Side-chain swaps in a minibinder against PTS sugar transporter subunit IIA

The target was PTS sugar transporter subunit IIA from Myxococcia, possibly a single domain of that protein.

Target sequence: MRFSDLLTPARISTTLRVSSKDEALEALGHLLIQDSELSEASTVIQVLRDRESLASTGVGDEVAIPHGRLPNLTQIIAAIAIAPDGVDFDSIDRRPVRIFVAVLAPDRAPGDHLRVLARVSRLLRDARVRAELIAATSPDQVLSILLAEEAQLR

Starting binder sequence: SDDDDDDLSLEEYKEFFKEFLEEFTDPGSISFRIGALQVLYDEMAAYVKRVLEDSESDEEEKEEALEFLEEIKEEYEKAVKRLRKKAKQ

Co-folded model of the target and the binder:
Amino acid sequence: MRFSDLLTPARISTTLRVSSKDEALEALGHLLIQDSELSEASTVIQVLRDRESLASTGVGDEVAIPHGRLPNLTQIIAAIAIAPDGVDFDSIDRRPVRIFVAVLAPDRAPGDHLRVLARVSRLLRDARVRAELIAATSPDQVLSILLAEEAQLR
Amino acid sequence: SDDDDDDLSLEEYKEFFKEFLEEFTDPGSISFRIGALQVLYDEMAAYVKRVLEDSESDEEEKEEALEFLEEIKEEYEKAVKRLRKKAKQ
């Protein structure tokens, strides 16, 4: 399964501007319900908050991977938000986050959830990929970057 | 069989983690590699917690899950320590 298959343009933003970690999680919850089987942003936001409270998902190099599980979800879904100005997100390297990749998984797919999180990590460890994503100005540009890079993954 | 066994066996979780460790001990930002390892480790620890809380799990399953967690914790901590030493060089 490609990570790009979990996205639609409606779940991608290139213009995220928020002033706090919690506002970023709220924005991601609103993105995740777009073009999806979910209807309640508040439930999604709380799932992301609960997971984030255990340990920051700001993994460094301006990347965060907020994630969580929902019992009623039937498929893994994802959202991407680019924050050109950066967000204080309590990252492991203390740098602001500019690339948010949010992932929601069903409770019944723990192996698939791990595989998606690992794939996101593989894509975003490349500094060129991160720079292209940060410079992207449209959801279609983000998708094109990801599709090209996933074609190169082994 | 139609779900392609979404759940991994304990042995499959171990193999997955070892493959991930090999991939992430090579080049790239040290901070990012530690952060990515922690995300994956935390998800595996959450799996163990679900097994321990599941009323359908017997004592043997719980013991196996705890042994699994201890093993991957040791490998995770060794990898983080190695990465931190590289940061000092």
């Amino acid at each position: 399964m490609r990570f790009s298959d979990l996205l639609t343009p409606a779940r991608i933003s290139t213009t995220l501007r928020v002033s706090s970690k919690d506002e970023a999680l709220e924005a991601l919850g609103h993105l995740l319900i777009q073009d999806s089987e979910l209807s309640e942003a508040s439930t999604v936001i709380q799932v992301l908050r609960d997971r984030e409270s255990l340990a920051s998902t700001g993994v460094g190099d301006e990347v965060a991977i907020p994630h969580g599980r929902l019992p009623n979800l039937t498929q893994i879904i994802a959202a991407i938000a680019i924050a050109p100005d950066g967000v204080d997100f309590d990252s492991i390297d203390r740098r602001p986050v500019r690339i948010f990749v949010a992932v929601l998984a069903p409770d019944r797919a723990p192996g698939d959830h791990l595989r998606v999180l690992a794939r996101v990590s593989r894509l975003l460890r490349d500094a060129r990929v991160r720079a292209e994503l940060i410079a992207a100005t449209s959801p279609d540009q983000v998708l094109s970057i990801l599709l090209a890079e996933e074609a190169q993954l082994r | 069989s139609d779900d392609d066994d979404d759940d991994l066996s304990l042995e499959e979780y171990k193999e997955f983690f070892k493959e991930f460790l090999e991939e992430f001990t090579d080049p790239g930002s040290i901070s990012f590699r530690i952060g990515a390892l922690q995300v994956l480790y935390d998800e595996m620890a959450a799996y163990v917690k679900r097994v321990l809380e599941d009323s359908e799990s017997d004592e043997e399953e719980k013991e196996e899950a705890l042994e699994f967690l201890e093993e991957i914790k040791e490998e995770y901590e060794k990898a983080v320590k190695r990465l931190r030493k590289k940061a000092k060089q």

All structures and binding outcomes here were predicted by computation, and none was measured.

The first candidate carried Asp6Leu and Ala36Leu, and its predicted binding was weaker than that of the parent sequence. In the binder's opening loop, Leu6 removed a negative charge near the target's Asp112 but only grazed Pro110. In the second helix, Leu36 rested against target Val59 and Ser121, while binder Phe32 lost contact with that serine. The larger side chain may have crowded its neighbor.

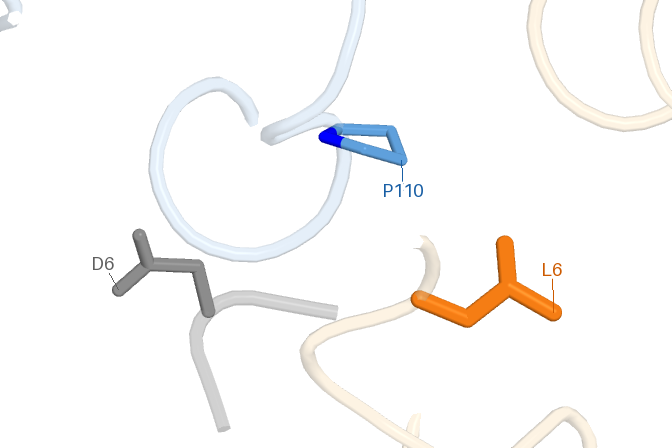
Asp6Leu near Pro110, with the old binder laid onto the new pose, the old side chain gray, the new one orange and the target blue. Throughout, dashed lines are the polar contacts of just the one model drawn; the text counts only contacts that most of the models share.

Leu8Tyr with Ala36Asp was disfavored by the calculation. Loop residue Tyr8 gained a hydrogen bond to the target's Arg115, and Asp36 gained one to Ser121. However, binder Asp7, Glu23 and Phe24 lost their packing against target Pro110, Arg122 and Ser121, respectively. New hydrogen bonds may not have repaid those losses, especially as an aspartate is costly to withdraw from water.

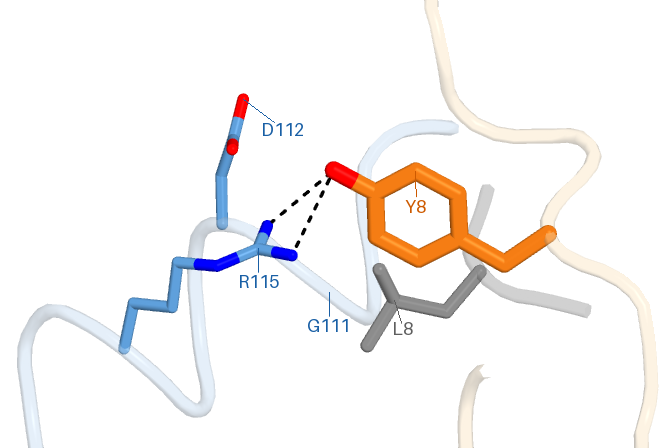
Leu8Tyr beside target Gly111, Asp112 and Arg115.

Combining Phe20Leu and Asp42Glu underperformed in silico. From the binder's first helix, Phe20 had covered target Ala118 and Ser121, whereas the smaller leucine reached only Ala118. Binder Phe16 and Phe24 also lost contacts along that target helix, which suggested looser packing. Glu42, in the second helix, remained as peripheral as the aspartate, just brushing the target's Arg51.

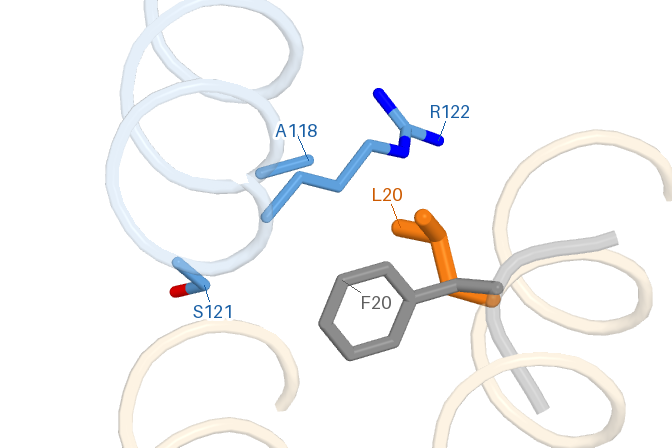
Phe20Leu facing target Ala118, Ser121 and Arg122.

Asp3Ala and Ser31His together left predicted binding about the same, and the parent sequence was kept. Ala3 gave up a salt bridge to the target's Arg108, while His31, early in the second helix, lay against Asp93 as the serine had. The bridge from the binder's tail may have been worth little, as is common for exposed charge pairs.

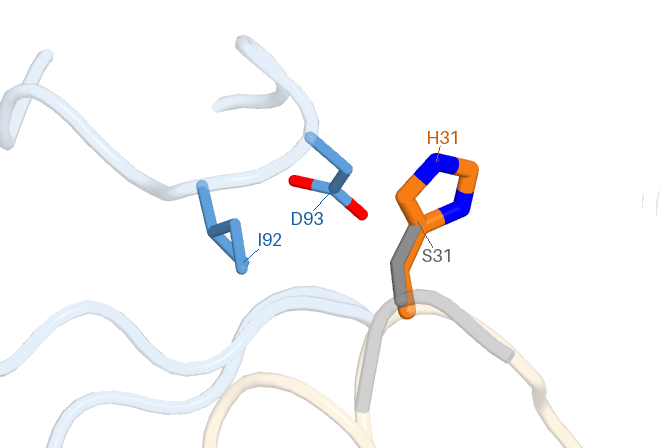
Ser31His next to target Ile92 and Asp93.

A candidate with Asp6Glu, Phe20Gln and Phe32Ile was less likely to bind, by the model. Glu6 preserved the unfavorable charge pairing with target Asp112, and polar Gln20 hardly reached Ala118. Phe32 had spread across the target's Val59, Asp61, Val63, Ser121, Leu124 and Arg125; isoleucine kept most of this patch and reached Arg130, but lost Ser121. Binder Phe24 lost that serine too, so reduced coverage of the target helix was a plausible cause.

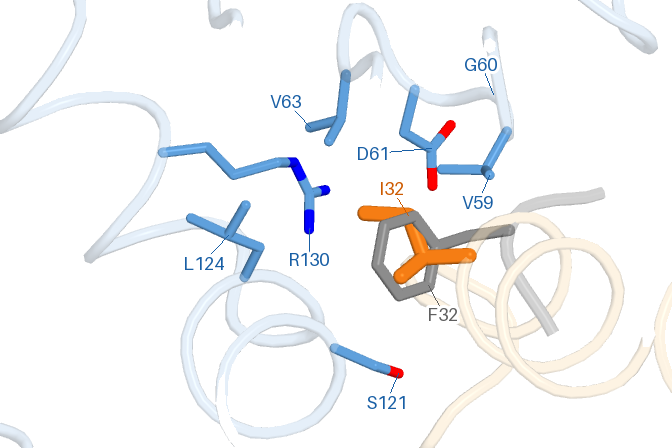
Phe32Ile among target Val59, Gly60, Asp61, Val63, Ser121, Leu124 and Arg130.

The calculation was essentially indifferent to Asp42His with Glu43Leu, both in the second helix, so neither was retained. His42 settled against the target's Arg51. Glu43 had formed a hydrogen bond to target His67 and a salt bridge to Arg69; leucine surrendered both, kept Leu114 and Leu117, and added His113. Extra packing may have offset the lost polar interactions.

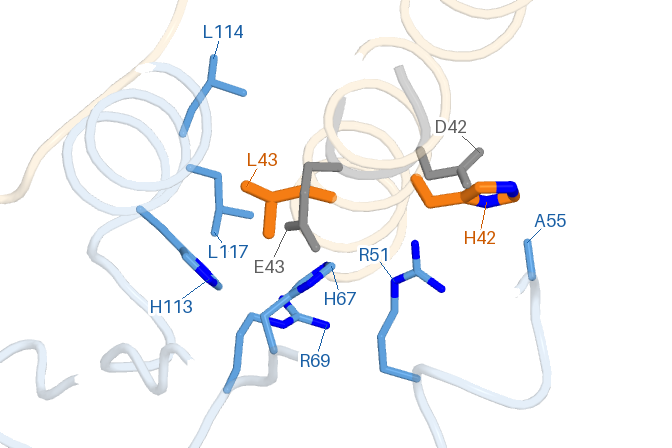
Glu43Leu and Asp42His with target Arg51, Ala55, His67, Arg69, His113, Leu114 and Leu117.

Phe20Glu paired with Met44Trp was predicted to destabilize the complex. Glu20 only skimmed target Ala118 and Arg122, forming no salt bridge to make up for the missing ring. Trp44, in the second helix, lost the methionine's contact with target Leu114 and found no steady replacement. A bigger hydrophobic side chain thus did not guarantee more packing.

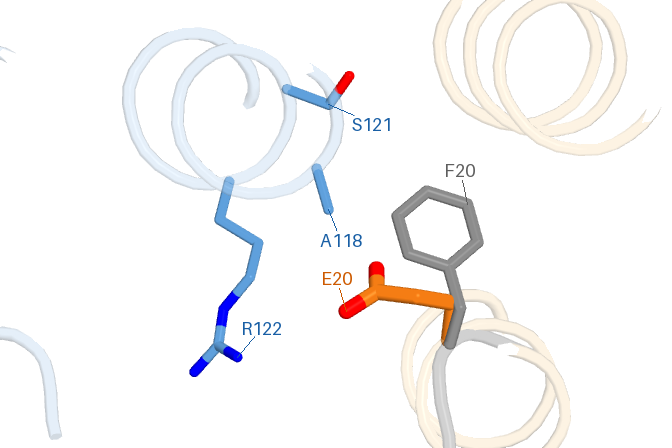
Phe20Glu opposite target Ala118, Ser121 and Arg122.

Predicted binding was weaker with Ser31Asp and Ile34Met. Met34, in the second helix, touched the target's Ile92 just as isoleucine had, but Asp31 placed a negative charge beside target Asp93. Repulsion was the likelier explanation, consistent with the apparent tolerance of histidine there, although the methionine could have contributed.

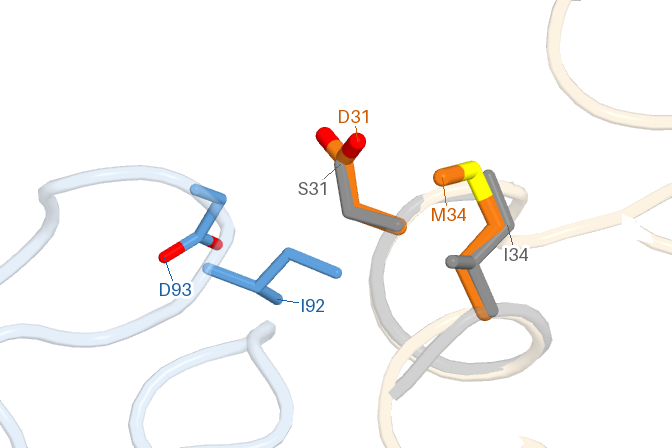
Ser31Asp and Ile34Met beside target Ile92 and Asp93.

The calculation disfavored Phe20Leu combined with Leu40Met. Leu20 again lost the target's Ser121, though this time it reached Leu114. Met40, in the second helix, kept the leucine's partners, target Leu114, Leu117 and Ala118, while binder Glu43 and Met44 slipped off Leu114. Flexible methionine may have fitted this hydrophobic patch less snugly, but its effect could not be separated from that of Leu20.

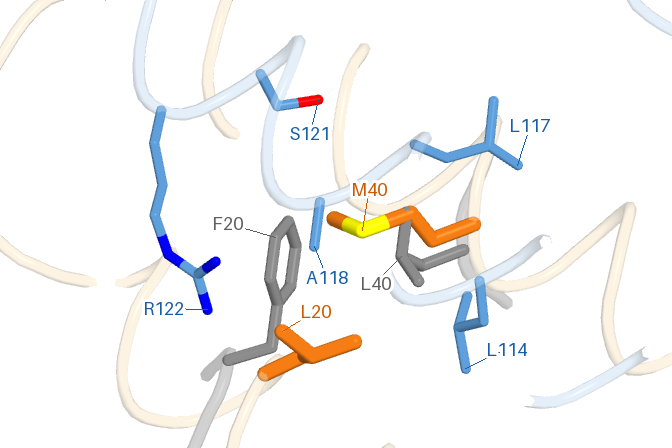
Leu40Met and Phe20Leu along target Leu114, Leu117, Ala118, Ser121 and Arg122.

Asp6Ser with Ala36Leu underperformed the parent sequence in silico. Ser6 removed the like-charge pairing with target Asp112 and made a backbone hydrogen bond with Gly111. Leu36 once more lay against target Val59 and Ser121, and binder Phe32 once more lost Ser121. That repetition strengthened the case for crowding at position 36, although the leucine was never tested alone.

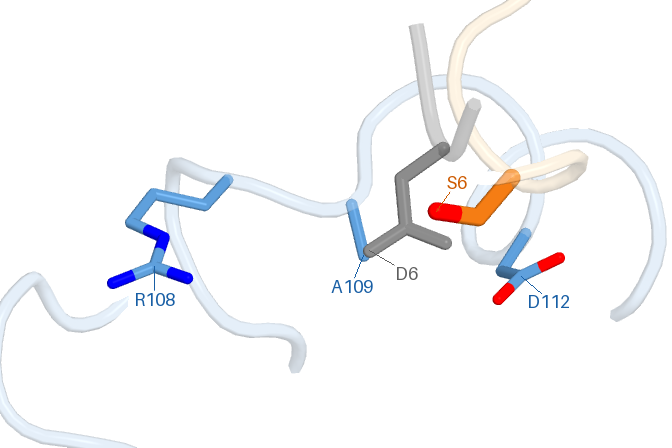
Asp6Ser near target Arg108, Ala109 and Asp112.

Glu23Arg and Ser29Lys made predicted binding far weaker. Glu23, in the first helix, had formed salt bridges with the target's Arg122 and Arg125. Arginine kept the backbone hydrogen bond to Arg125 but brought a positive charge close to Arg122. In the loop between the binder's helices, Lys29 touched target Asp61 without reproducing the serine's hydrogen bond. Both swaps therefore removed polar interactions that probably mattered.

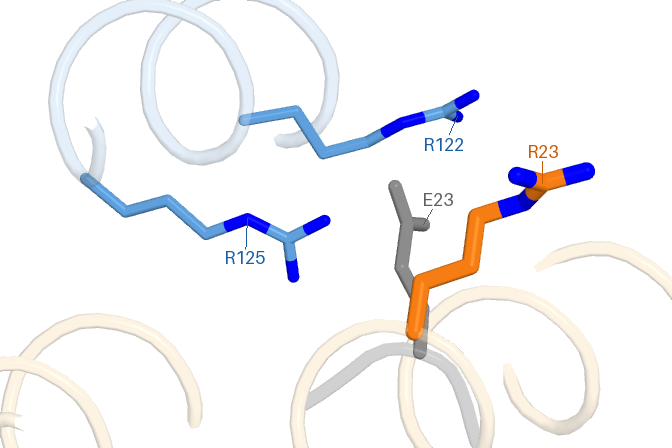
Glu23Arg facing target Arg122 and Arg125.

With Glu23Tyr and Met44Asn, the binder was much less likely to bind, by the model. Tyr23 lay against target Arg122 and Arg125 and hydrogen-bonded to both, but a neutral ring could not form salt bridges. Asn44 lost contact with target Leu114. Together with the arginine result, this suggested that negative charge at position 23 mattered more than contact alone.

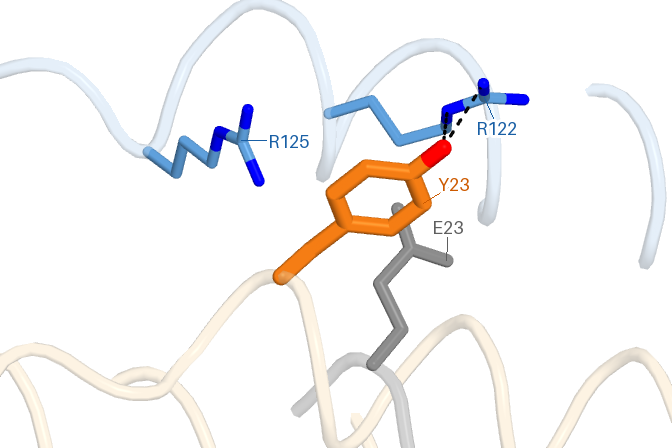
Glu23Tyr against target Arg122 and Arg125.

Val39Asp with Arg50Leu, both in the second helix, was strongly disfavored by the calculation. The complex could not be placed reliably, so no new contacts could be interpreted. Val39 had lightly touched target Arg51, Val59, His67 and Leu117, and a charge in this partly hydrophobic setting may have been costly. Arg50 had rested against target Arg69 despite their like charges, and its loss could also have mattered.

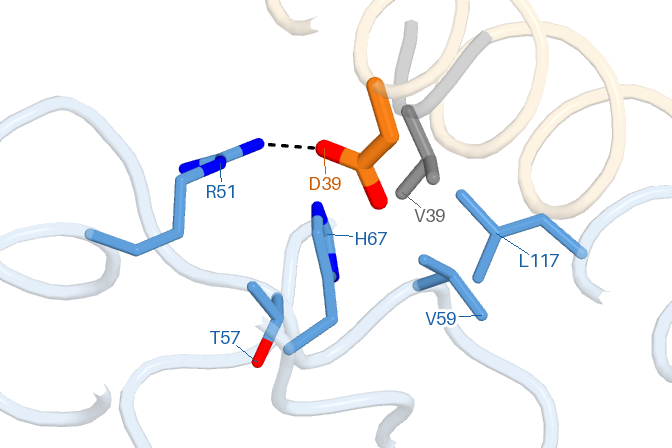
Val39Asp with target Arg51, Thr57, Val59, His67 and Leu117.

Pro27Gly and Val39Leu were predicted to stabilize the complex, and this candidate became the parent sequence. Where valine had made only glancing contact, the longer Leu39 nestled against target Thr57, Val59, Ile65 and His67, apparently filling spare room. Gly27, in the connecting loop, just grazed target Arg125, and nearby binder Ser29 gained a backbone hydrogen bond to Asp61. Better filling, a more flexible loop or both could explain the gain.

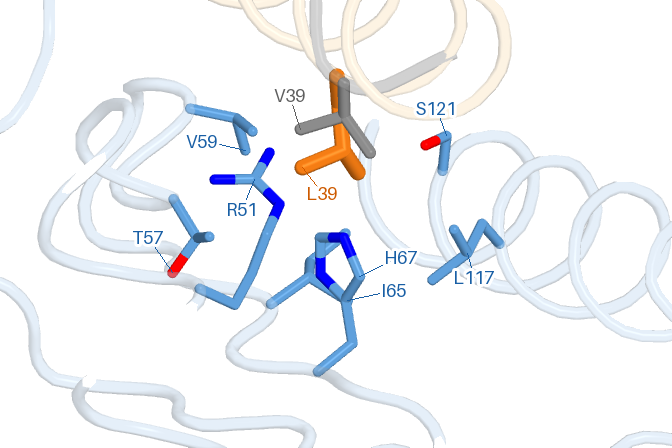
Val39Leu among target Arg51, Thr57, Val59, Ile65, His67, Leu117 and Ser121.

Adding Asp5Phe, Leu8Ile and Phe20Val outperformed the new parent sequence in silico, and all three were carried forward. Phe5 only brushed target Pro110, Ile8 kept Gly111 but lost Arg115, and Val20 had no steady contact. Binder Asp7, however, gained packing on target Ala109 and a hydrogen bond to the backbone of Asp112. The opening loop may have seated better, but the swapped residues' own contacts did not explain the result. Despite the earlier outcomes, a ring at position 20 proved dispensable in this combination.

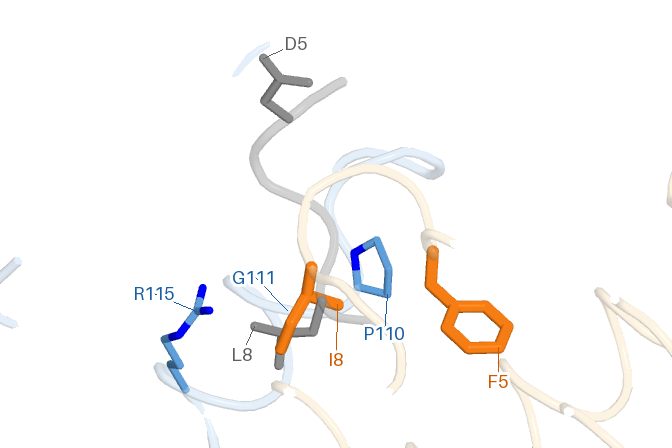
Leu8Ile and Asp5Phe near target Pro110, Gly111 and Arg115.

Predicted binding was stronger with Phe16Leu and Phe32Tyr, and both swaps were kept. Tyr32 retained the phenylalanine's broad footprint and added a hydrogen bond to the backbone of target Ser121, a plausible benefit of its hydroxyl. In the first helix, Leu16 traded target Ala118 for Gly111, while binder Phe17 reached Leu114 and Val20 reached Ala118. The gain, which belonged to the pair, came even though binder Glu23 lost its salt bridge to target Arg125 and Met44 left Leu114.

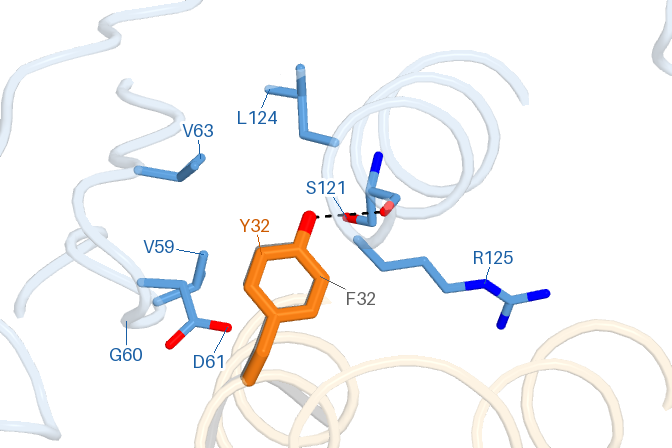
Phe32Tyr surrounded by target Val59, Gly60, Asp61, Val63, Ser121, Leu124 and Arg125.

This candidate was the best overall, with a confidently modelled interface and far stronger predicted binding than the starting binder. It carried Asp5Phe, Leu8Ile, Phe16Leu, Phe20Val, Pro27Gly, Phe32Tyr and Val39Leu.

Final binder sequence: SDDDFDDISLEEYKELFKEVLEEFTDGGSISYRIGALQLLYDEMAAYVKRVLEDSESDEEEKEEALEFLEEIKEEYEKAVKRLRKKAKQ

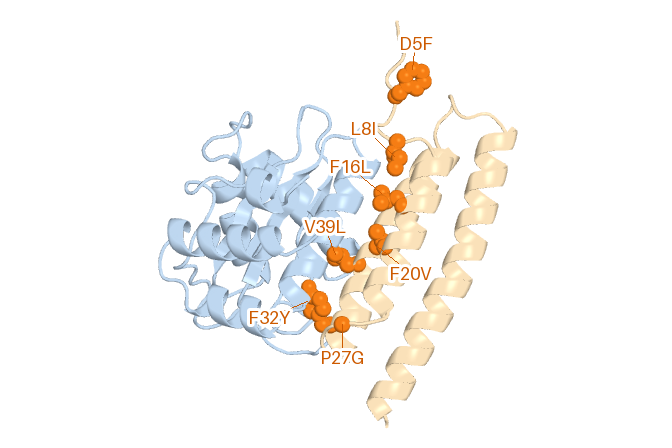
The whole final complex, with the target pale blue, the binder pale orange and the side chains that differ from the start as orange spheres.

For this target, the predictions favored hydrophobic coverage of the helix bearing Leu114, Leu117, Ala118 and Ser121, supplied by binder Tyr13, Leu16, Phe17, Val20, Phe24 and Leu40. They favored an aromatic ring at binder position 32, with tyrosine able to bond to the target backbone, and leucine at 39 against target Thr57, Val59 and His67. The polar anchors were binder Glu23 paired with target Arg122, Ser29 bonded to target Asp61, and an opening loop following the target backbone from Arg108 to Asp112. Binder position 43 appeared to accept either glutamate or leucine.

The predictions argued against removing the negative charge at binder position 23, enlarging Ala36, placing an acid at 31 or 39, and putting polar side chains at 20 or 44. Since every swap was tested alongside another, these preferences remained inferences, best applied by checking whether a new contact costs a neighboring residue its own.